The target is a bacterial cupin domain-containing protein.

Target sequence: MPETAKTLLVDYYLTNRDTASARVFRVYKPTPPHYHATCDEYLYVFSGRGTFWMNSPESQFEFGPGRLLFFERGTVHAIPEILESPLIFLSIDTPRRHPKDIIFVNPGDGTPESFIQAHN

Starting antibody Fv, with the heavy chain (HC) and light chain (LC) each numbered sequentially: VH: QVQLQESGPGLVKPSETLSLTCTVSGGSMDGYHWSWIRQPPGKGLEWIGYILPFGFTVYNPSLKSRVTISVDTAKNQFSLNLNSVTAADTAVYYCARQPDGYDDDGNNRRDFDVWGQGTPVTVSS VL: DIVMTQSPLSLPVTPGEPASMSCRSSQSLVGRDGDNLLDWYLQKPGQSPQLLIYLASNRASGVSDRFSGSGSGTNFTLKISRVEAEDVGVYYCMQNYRIPITFGPGTKVDIK

Co-folded model of the target and the binder:
């Protein structure tokens, strides 16, 4: 994975089938509030540390390696802070994650193209 | 064609709760943000908030402490409750929708492309 | 909050002549990918607002090509190439860059 990126994330698809996708990705910058409309997501923290919330910023918590996070489609979530780099996740998406399925609460925060550089 | 229609009482007493419902016909609620917008007499437009079909809400901070928006996708409806109203809440209330994703040309659209007719609400004793 | 301003607030027009109005935002409306997150609406007398222009310069479906939008960043313009009687009403700009969504105060277009 590159040391720097223009997008917030760079990801690599390990598998990509209709029923599920598996991805490894690095987070380079905090992610603003966003959601995915068509997939549920399991995130395993492979390396790094940060803060995360879902549904409400008031419920944010710190995570580190070995943590598993899960949220259903339509769940607004964010990573407000990166505390230790490189921040790398394994993701399982059910059904598979489509690259454009990224919806920001604030449209000025980005687009799928600025959010993630996907490698299939 | 998708159509939106507001319904509810046109007169509300001060300190009570204003309750409105928007009925969506001619299409699915999926893929859109569903908003309430108001317009006081002779004045401009104020966005109140929106709801997503799966229930997530975003409110104007100026109204957040008094507003609740809810959705019933089985009825193709979403609703507004505004608590503790005063004369300042007298307005025409509109429901409207906005796309939540990219169109075929890659445009990130959040314009209000369909509006209800509006329903006047007067707060008076 | 992003403050939206419009000028003129009142714009008397003669049918057949061009008209122009402006909208200004208190901060840039350019999203990370370069889009200008600014829309224009017309509210005709006694009617709900209707979308005219999205993303600063794109005409909504069914909107006459007499309307055009331009501008970037904090300064935006709506033009009507030839005013018709049906164009009477209040024109609002709106930003959707960041919550809360905010509207300008409107430019009221009336026949002289």
């Amino acid at each position: 994975m590159p040391e720097t990126a223009k997008t917030l994330l760079v990801d690599y698809y390990l598998t990509n089938r209709d029923t599920a996708s598996a991805r490894v990705f690095r987070v380079y910058k905090p992610t603003p509030p966003h959601y995915h409309a068509t997939c549920d997501e399991y995130l395993y923290v492979f390396s790094g540390r940060g803060t995360f919330w879902m549904n409400s910023p008031e419920s944010q918590f710190e995570f580190g390696p070995g943590r598993l996070l899960f949220f259903e489609r339509g769940t607004v979530h964010a990573i407000p802070e990166i505390l230790e780099s490189p921040l790398i996740f394994l993701s399982i998406d059910t059904p598979r994650r489509h690259p454009k399925d990224i919806i920001f609460v604030n449209p000025g925060d980005g687009t799928p193209e600025s959010f993630i550089q996907a490698h299939n | 064609q998708v159509q939106l229609q507001e319904s509810g009482p046109g007169l509300v007493k001060p300190s009570e709760t204003l309750s409105l419902t928007c009925t969506v016909s001619g299409g699915s609620m999926d893929g859109y943000h569903w908003s309430w917008i108001r317009q006081p007499p002779g004045k401009g437009l104020e966005w109140i908030g929106y709801i997503l079909p799966f229930g997530f809400t975003v409110y104007n901070p100026s109204l957040k402490s008094r507003v609740t928006i809810s959705v019933d996708t089985a009825k193709n409806q979403f609703s507004l409750n505004l608590n503790s109203v005063t004369a300042a809440d007298t307005a025409v209330y509109y429901c409207a929708r906005q796309p939540d994703g990219y169109d075929d040309d890659g445009n990130n659209r959040r314009d209000f492309d369909v509006w209800g007719q509006g329903t006047p609400v007067t707060v008076s004793s | 909050d992003i403050v939206m301003t419009q000028s003129p607030l009142s714009l008397p027009v003669t049918p057949g002549e061009p008209a122009s109005m402006s909208c200004r935002s208190s901060q840039s409306l350019v999203g990370r990918d370069g889009d200008n997150l600014l829309d224009w609406y017309l509210q005709k007398p006694g009617q709900s607002p209707q979308l005219l222009i999205y993303l600063a310069s794109n005409r909504a479906s069914g909107v006459s090509d007499r309307f055009s939008g331009s501008g970037s960043g904090t300064n935006f313009t709506l033009k009507i190439s030839r005013v018709e009687a049906e164009d009477v009403g209040v024109y609002y700009c709106m930003q959707n860059y960041r919550i809360p969504i905010t509207f300008g105060p409107g430019t009221k277009v009336d026949i002289k």

Every structure and outcome here comes from prediction, and none has been measured.

The first design makes the edit HC L52->V in CDR-H2, and in silico it performs about as well as the starting antibody, which remains the template. Leucine rests against the ring of target Y35, while valine, one carbon shorter, only grazes it. Since the loss costs nothing evident, this contact probably contributes little.

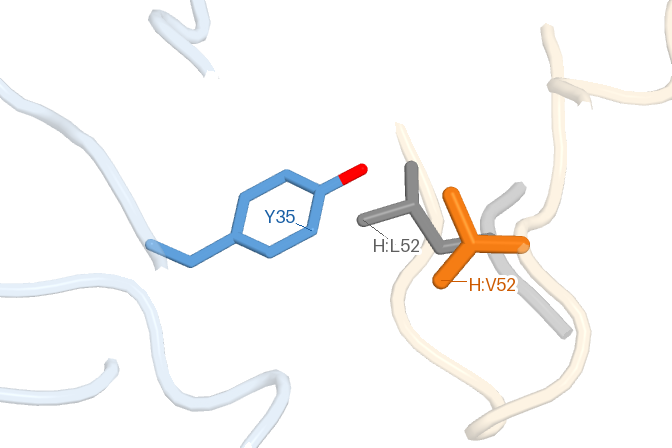
HC L52->V beside target Y35, with the old side chain in gray, the new one in orange and the target's residues in blue. The close-ups each come from a single predicted structure, whose polar contacts are dashed; the text goes by what most predictions agree on, which may be fewer bonds.

With LC R98->N in CDR-L3, the design underperforms the template in silico by a wide margin, and the edit is dropped. Arginine lies against target N106. With asparagine in its place, the antibody has no reliably predicted position on the target, so there are no new contacts to compare. The length or the positive charge of arginine may matter here, near the acidic target D109.

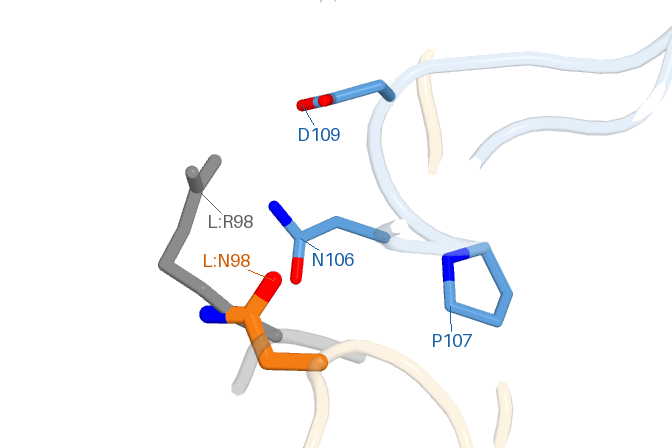
LC R98->N, shown with target N106, P107 and D109.

One position along, LC I99->E gives a design level with the template in silico, so isoleucine stays. Both residues hydrogen bond to target N106 through their own backbone, which helps explain how a charged side chain can stand in for a hydrophobic one. Elsewhere, HC F56 picks up a contact with target W53, to no apparent benefit.

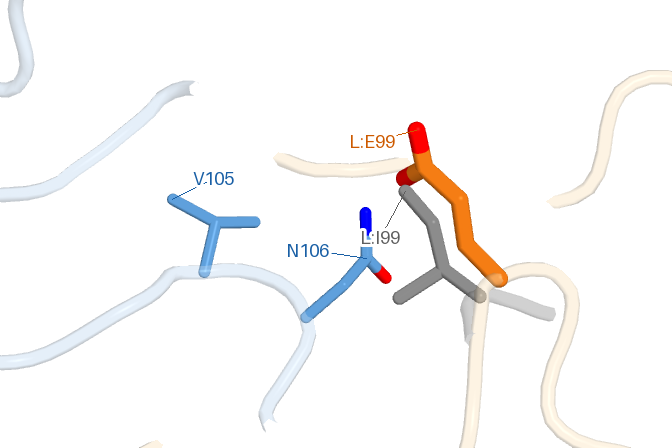
LC I99->E next to target V105 and N106.

The design carrying HC F54->L in CDR-H2 outperforms the template in silico and replaces it. Phenylalanine sits against target G74, and leucine keeps that contact while also meeting target E72. Glycine leaves the backbone exposed, and a branched aliphatic side chain may fit this stretch more snugly than the phenyl ring does. HC F56 also touches target W53, although the previous design gains that contact without improving.

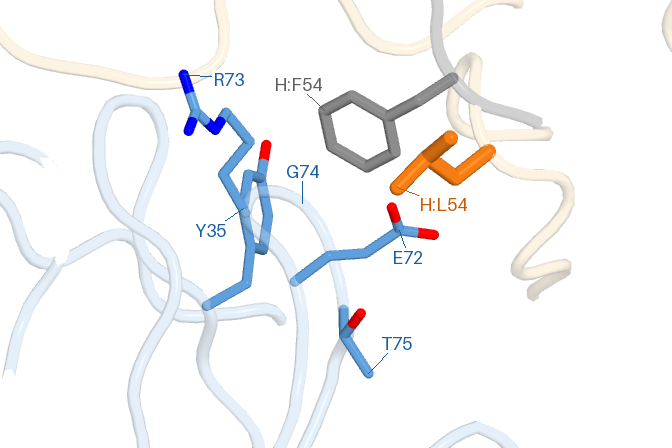
HC F54->L among target Y35, E72, R73, G74 and T75.

Nearby in the same loop, HC F56->Y neither outperforms nor underperforms the template in silico, and it is not kept. Either ring nestles against target W53, N55 and V76. Tyrosine preserves the aromatic face that suits this largely hydrophobic patch, and its hydroxyl finds no new partner.

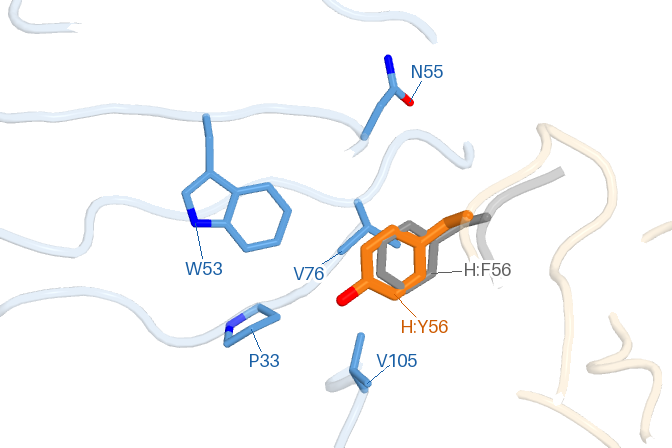
HC F56->Y with target P33, W53, N55, V76 and V105.

The next design pairs HC L54->Y with LC D33->N in CDR-L1 and matches the template in silico, so neither edit goes forward. Tyrosine holds on to target G74 but trades target E72 for R73. Asparagine leans on target T111 just as aspartate does, without the negative charge. Both edits may be harmless, or one may offset the other, so the earlier gain from leucine cannot be read as a rule against rings at HC 54.

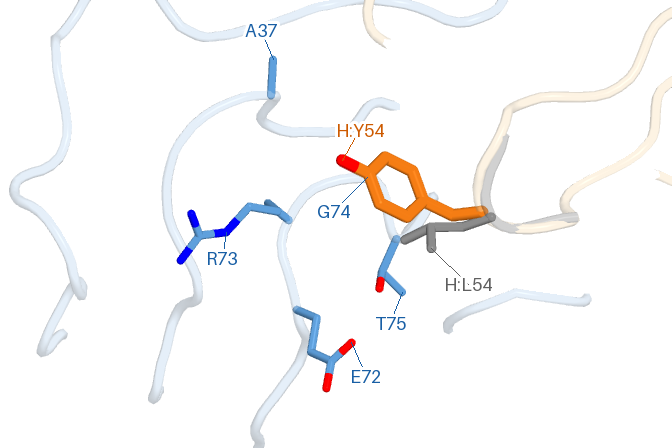
HC L54->Y, one of the paired edits, near target A37, E72, R73, G74 and T75.

HC V58->W, in CDR-H2, leaves performance in silico about where it is, and the template keeps its valine. Valine only brushes target V105, whereas the much larger indole lies against target P33, P57 and V105. Prolines and valine are natural partners for an aromatic ring, yet the added contact brings no predicted advantage.

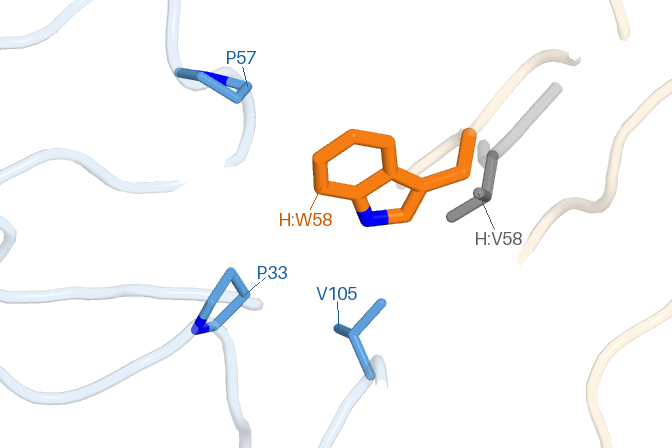
HC V58->W alongside target P33, P57 and V105.

Back in CDR-L3, the design with LC R98->L underperforms in silico and is set aside. In the current template arginine makes only glancing contact with target N106, and so does leucine, so the contacts do not explain the decline. Both a polar and a hydrophobic replacement have now fallen short. Each is shorter than arginine and uncharged, which suggests a role for reach or for attraction to target D109.

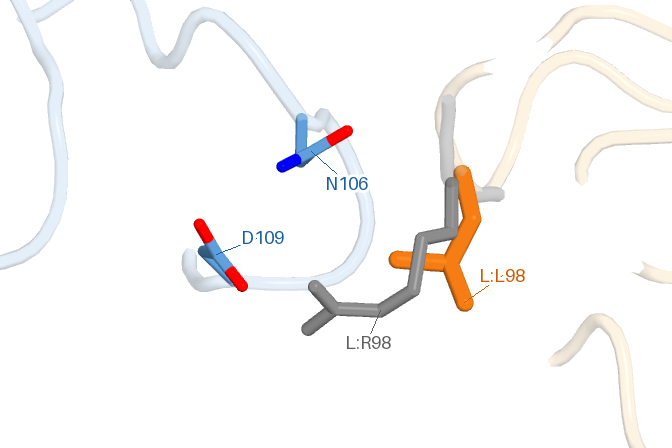
LC R98->L near target N106 and D109.

Combining HC F56->Y with LC R32->K in CDR-L1 yields a design that outperforms the template in silico, and both edits are carried forward. Tyrosine retains target W53, N55 and V76 and now reaches V105 as well. Arginine touches target G110, while lysine touches both G110 and D109, an acidic neighbor that suits its positive charge. Elsewhere, HC Y50 gains a hydrogen bond to the backbone of target V105. Because the tyrosine edit alone makes no difference on the same template, the gain presumably needs the lysine, but whether lysine would suffice by itself is untested.

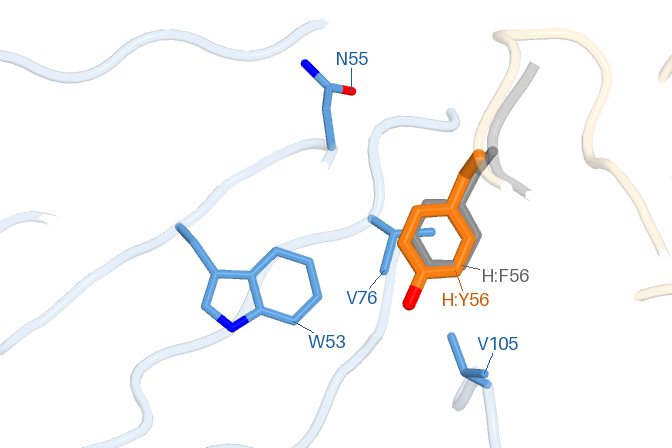
HC F56->Y, one of the paired edits, with target W53, N55, V76 and V105.

HC H33->V in CDR-H1, together with LC K32->N, performs on a par with the template in silico, and neither is adopted. Valine cannot make the hydrogen bond that histidine forms with target Y35, and it scarcely reaches that residue. Asparagine leaves target D109 and G110 to lie against T111 and hydrogen bond to S114. The changes spread further: LC R98 now rests on target G108, hydrogen bonds to its backbone and forms a salt bridge with target D109. Meanwhile, HC D100 loses touch with target I103, and HC R110 loses its bond to the backbone of target V105. These gains and losses may roughly cancel.

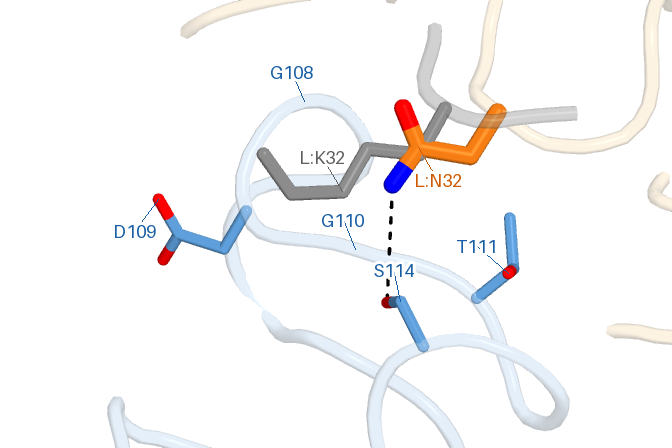
LC K32->N, one of the paired edits, among target G108, D109, G110, T111 and S114.

The design with LC I99->A outperforms the template in silico by a large margin and takes its place. Alanine makes the same backbone hydrogen bond to target N106 as isoleucine, so the contacts alone do not account for the gain. One plausible reading is that a small side chain lets CDR-L3 settle against the target with less crowding. That would also fit the result for glutamate, which removes little bulk and brings no improvement.

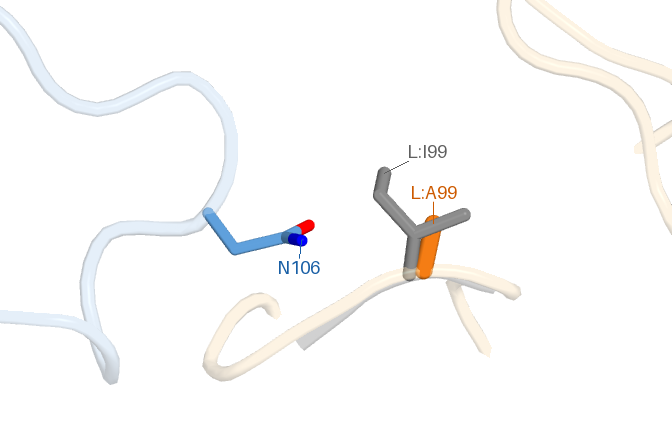
LC I99->A beside target N106.

In the same loop, LC Y97->Q underperforms the new template in silico, so tyrosine is retained. Both residues lie against target G108 and form a backbone-to-backbone hydrogen bond with it, leaving no lost contact to blame. A broad, rigid ring may cover the exposed glycine better than a flexible polar side chain can.

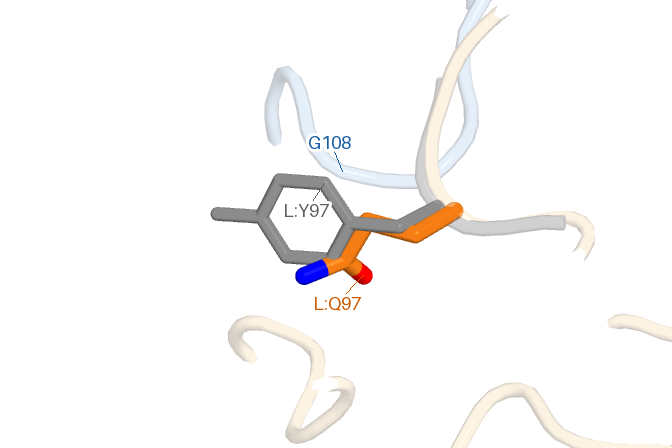
LC Y97->Q at target G108.

Placing HC D100->W in CDR-H3 produces a design that underperforms in silico, and the edit is discarded. Aspartate hydrogen bonds to target Y35 and sits against both Y35 and I103. Tryptophan still touches those residues, extends to target A37 and G74, and hydrogen bonds to Y35 through its backbone. Despite this wider footprint, a compact polar side chain seems to suit the site better, perhaps because a carboxylate is a good partner for a tyrosine hydroxyl, or because the indole crowds the loop.

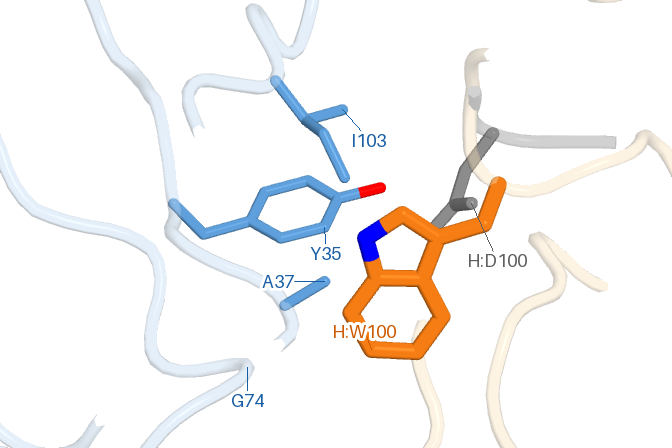
HC D100->W with target Y35, A37, G74 and I103.

When LC A99->H is made, the design underperforms the template in silico, and alanine stays. Histidine keeps the backbone hydrogen bond to target N106, adds a side-chain bond to it, and presses against target V105 and N106. At the same time, HC Y50 loses its bond to the backbone of target V105. Bulk here may disturb the neighboring fit, in keeping with alanine faring best of the residues tried at this position.

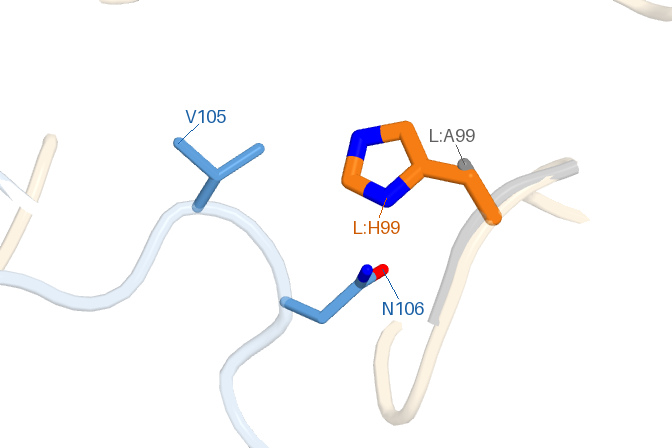
LC A99->H next to target V105 and N106.

HC R110->N, in CDR-H3, underperforms in silico and is not taken up. Arginine hydrogen bonds to the backbone of target F104 and V105 while lying against target P107. Asparagine keeps only the proline contact. A guanidinium group on a long side chain is well suited to bonding with neighboring backbone carbonyls, and the shorter amide probably cannot reach them.

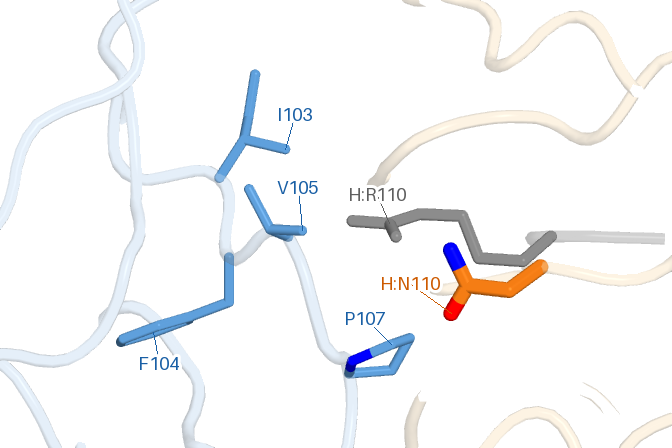
HC R110->N with target I103, F104, V105 and P107.

With LC N96->L in CDR-L3, the design holds even with the template in silico, and the template is unchanged. Asparagine and leucine both just skim target P107. The side chain is probably too loosely engaged for a switch from polar to hydrophobic to matter.

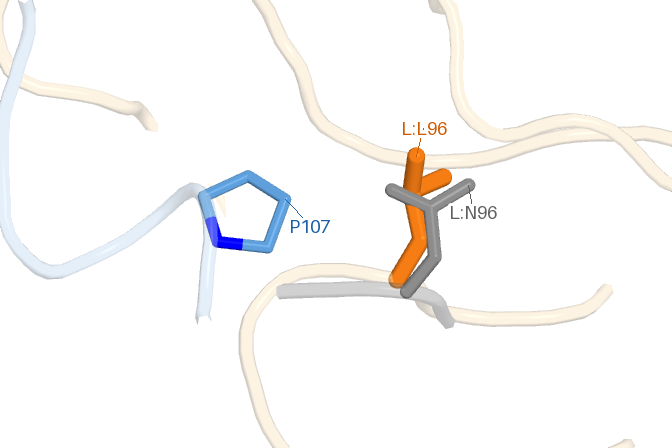
LC N96->L near target P107.

The best design overall carries HC F54->L, HC F56->Y, LC R32->K and LC I99->A. It far outperforms the starting antibody in silico, and its interface is predicted with confidence.

Final sequence: VH: QVQLQESGPGLVKPSETLSLTCTVSGGSMDGYHWSWIRQPPGKGLEWIGYILPLGYTVYNPSLKSRVTISVDTAKNQFSLNLNSVTAADTAVYYCARQPDGYDDDGNNRRDFDVWGQGTPVTVSS VL: DIVMTQSPLSLPVTPGEPASMSCRSSQSLVGKDGDNLLDWYLQKPGQSPQLLIYLASNRASGVSDRFSGSGSGTNFTLKISRVEAEDVGVYYCMQNYRAPITFGPGTKVDIK

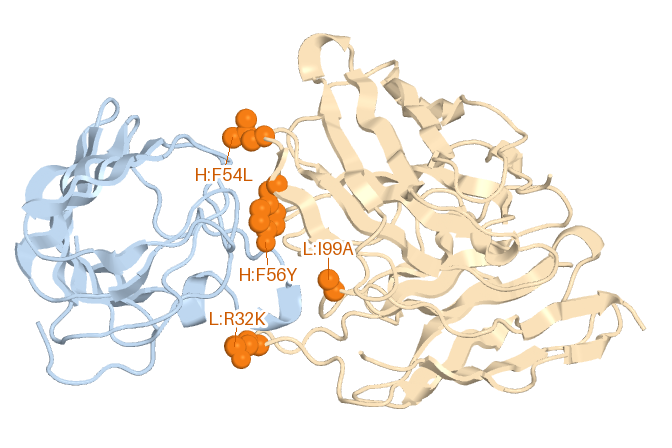
The whole final complex, with the target in pale blue, the antibody in pale orange and the side chains that differ from the start as orange spheres.

The predictions favor a binder that follows the target's stretch from I103 to P112 closely, often by bonding to its backbone. Along it, they favor arginine at HC 110 to reach target F104 and V105, the ring of tyrosine at LC 97 over target G108, and arginine at LC 98 near target N106 and D109. LC 99 binds target N106 through its own backbone and does best with the small side chain of alanine. HC Y50 adds a bond to the backbone of target V105, and lysine at LC 32, beside target G110, is favored in combination with tyrosine at HC 56.

On the rest of the surface, the predictions favor the compact, polar aspartate at HC 100 against target Y35, and leucine over phenylalanine at HC 54 by target E72 and G74. Both aromatic rings tried at HC 56 suit the patch formed by target W53, N55 and V76. HC 52, HC 58 and LC 96 tolerate the substitutions tried without gaining from them. The changes to avoid are shorter, neutral residues at HC 110 or LC 98, loss of the ring at LC 97, and added bulk at LC 99 or HC 100, where a larger side chain touches more of the target yet is predicted to bind less well.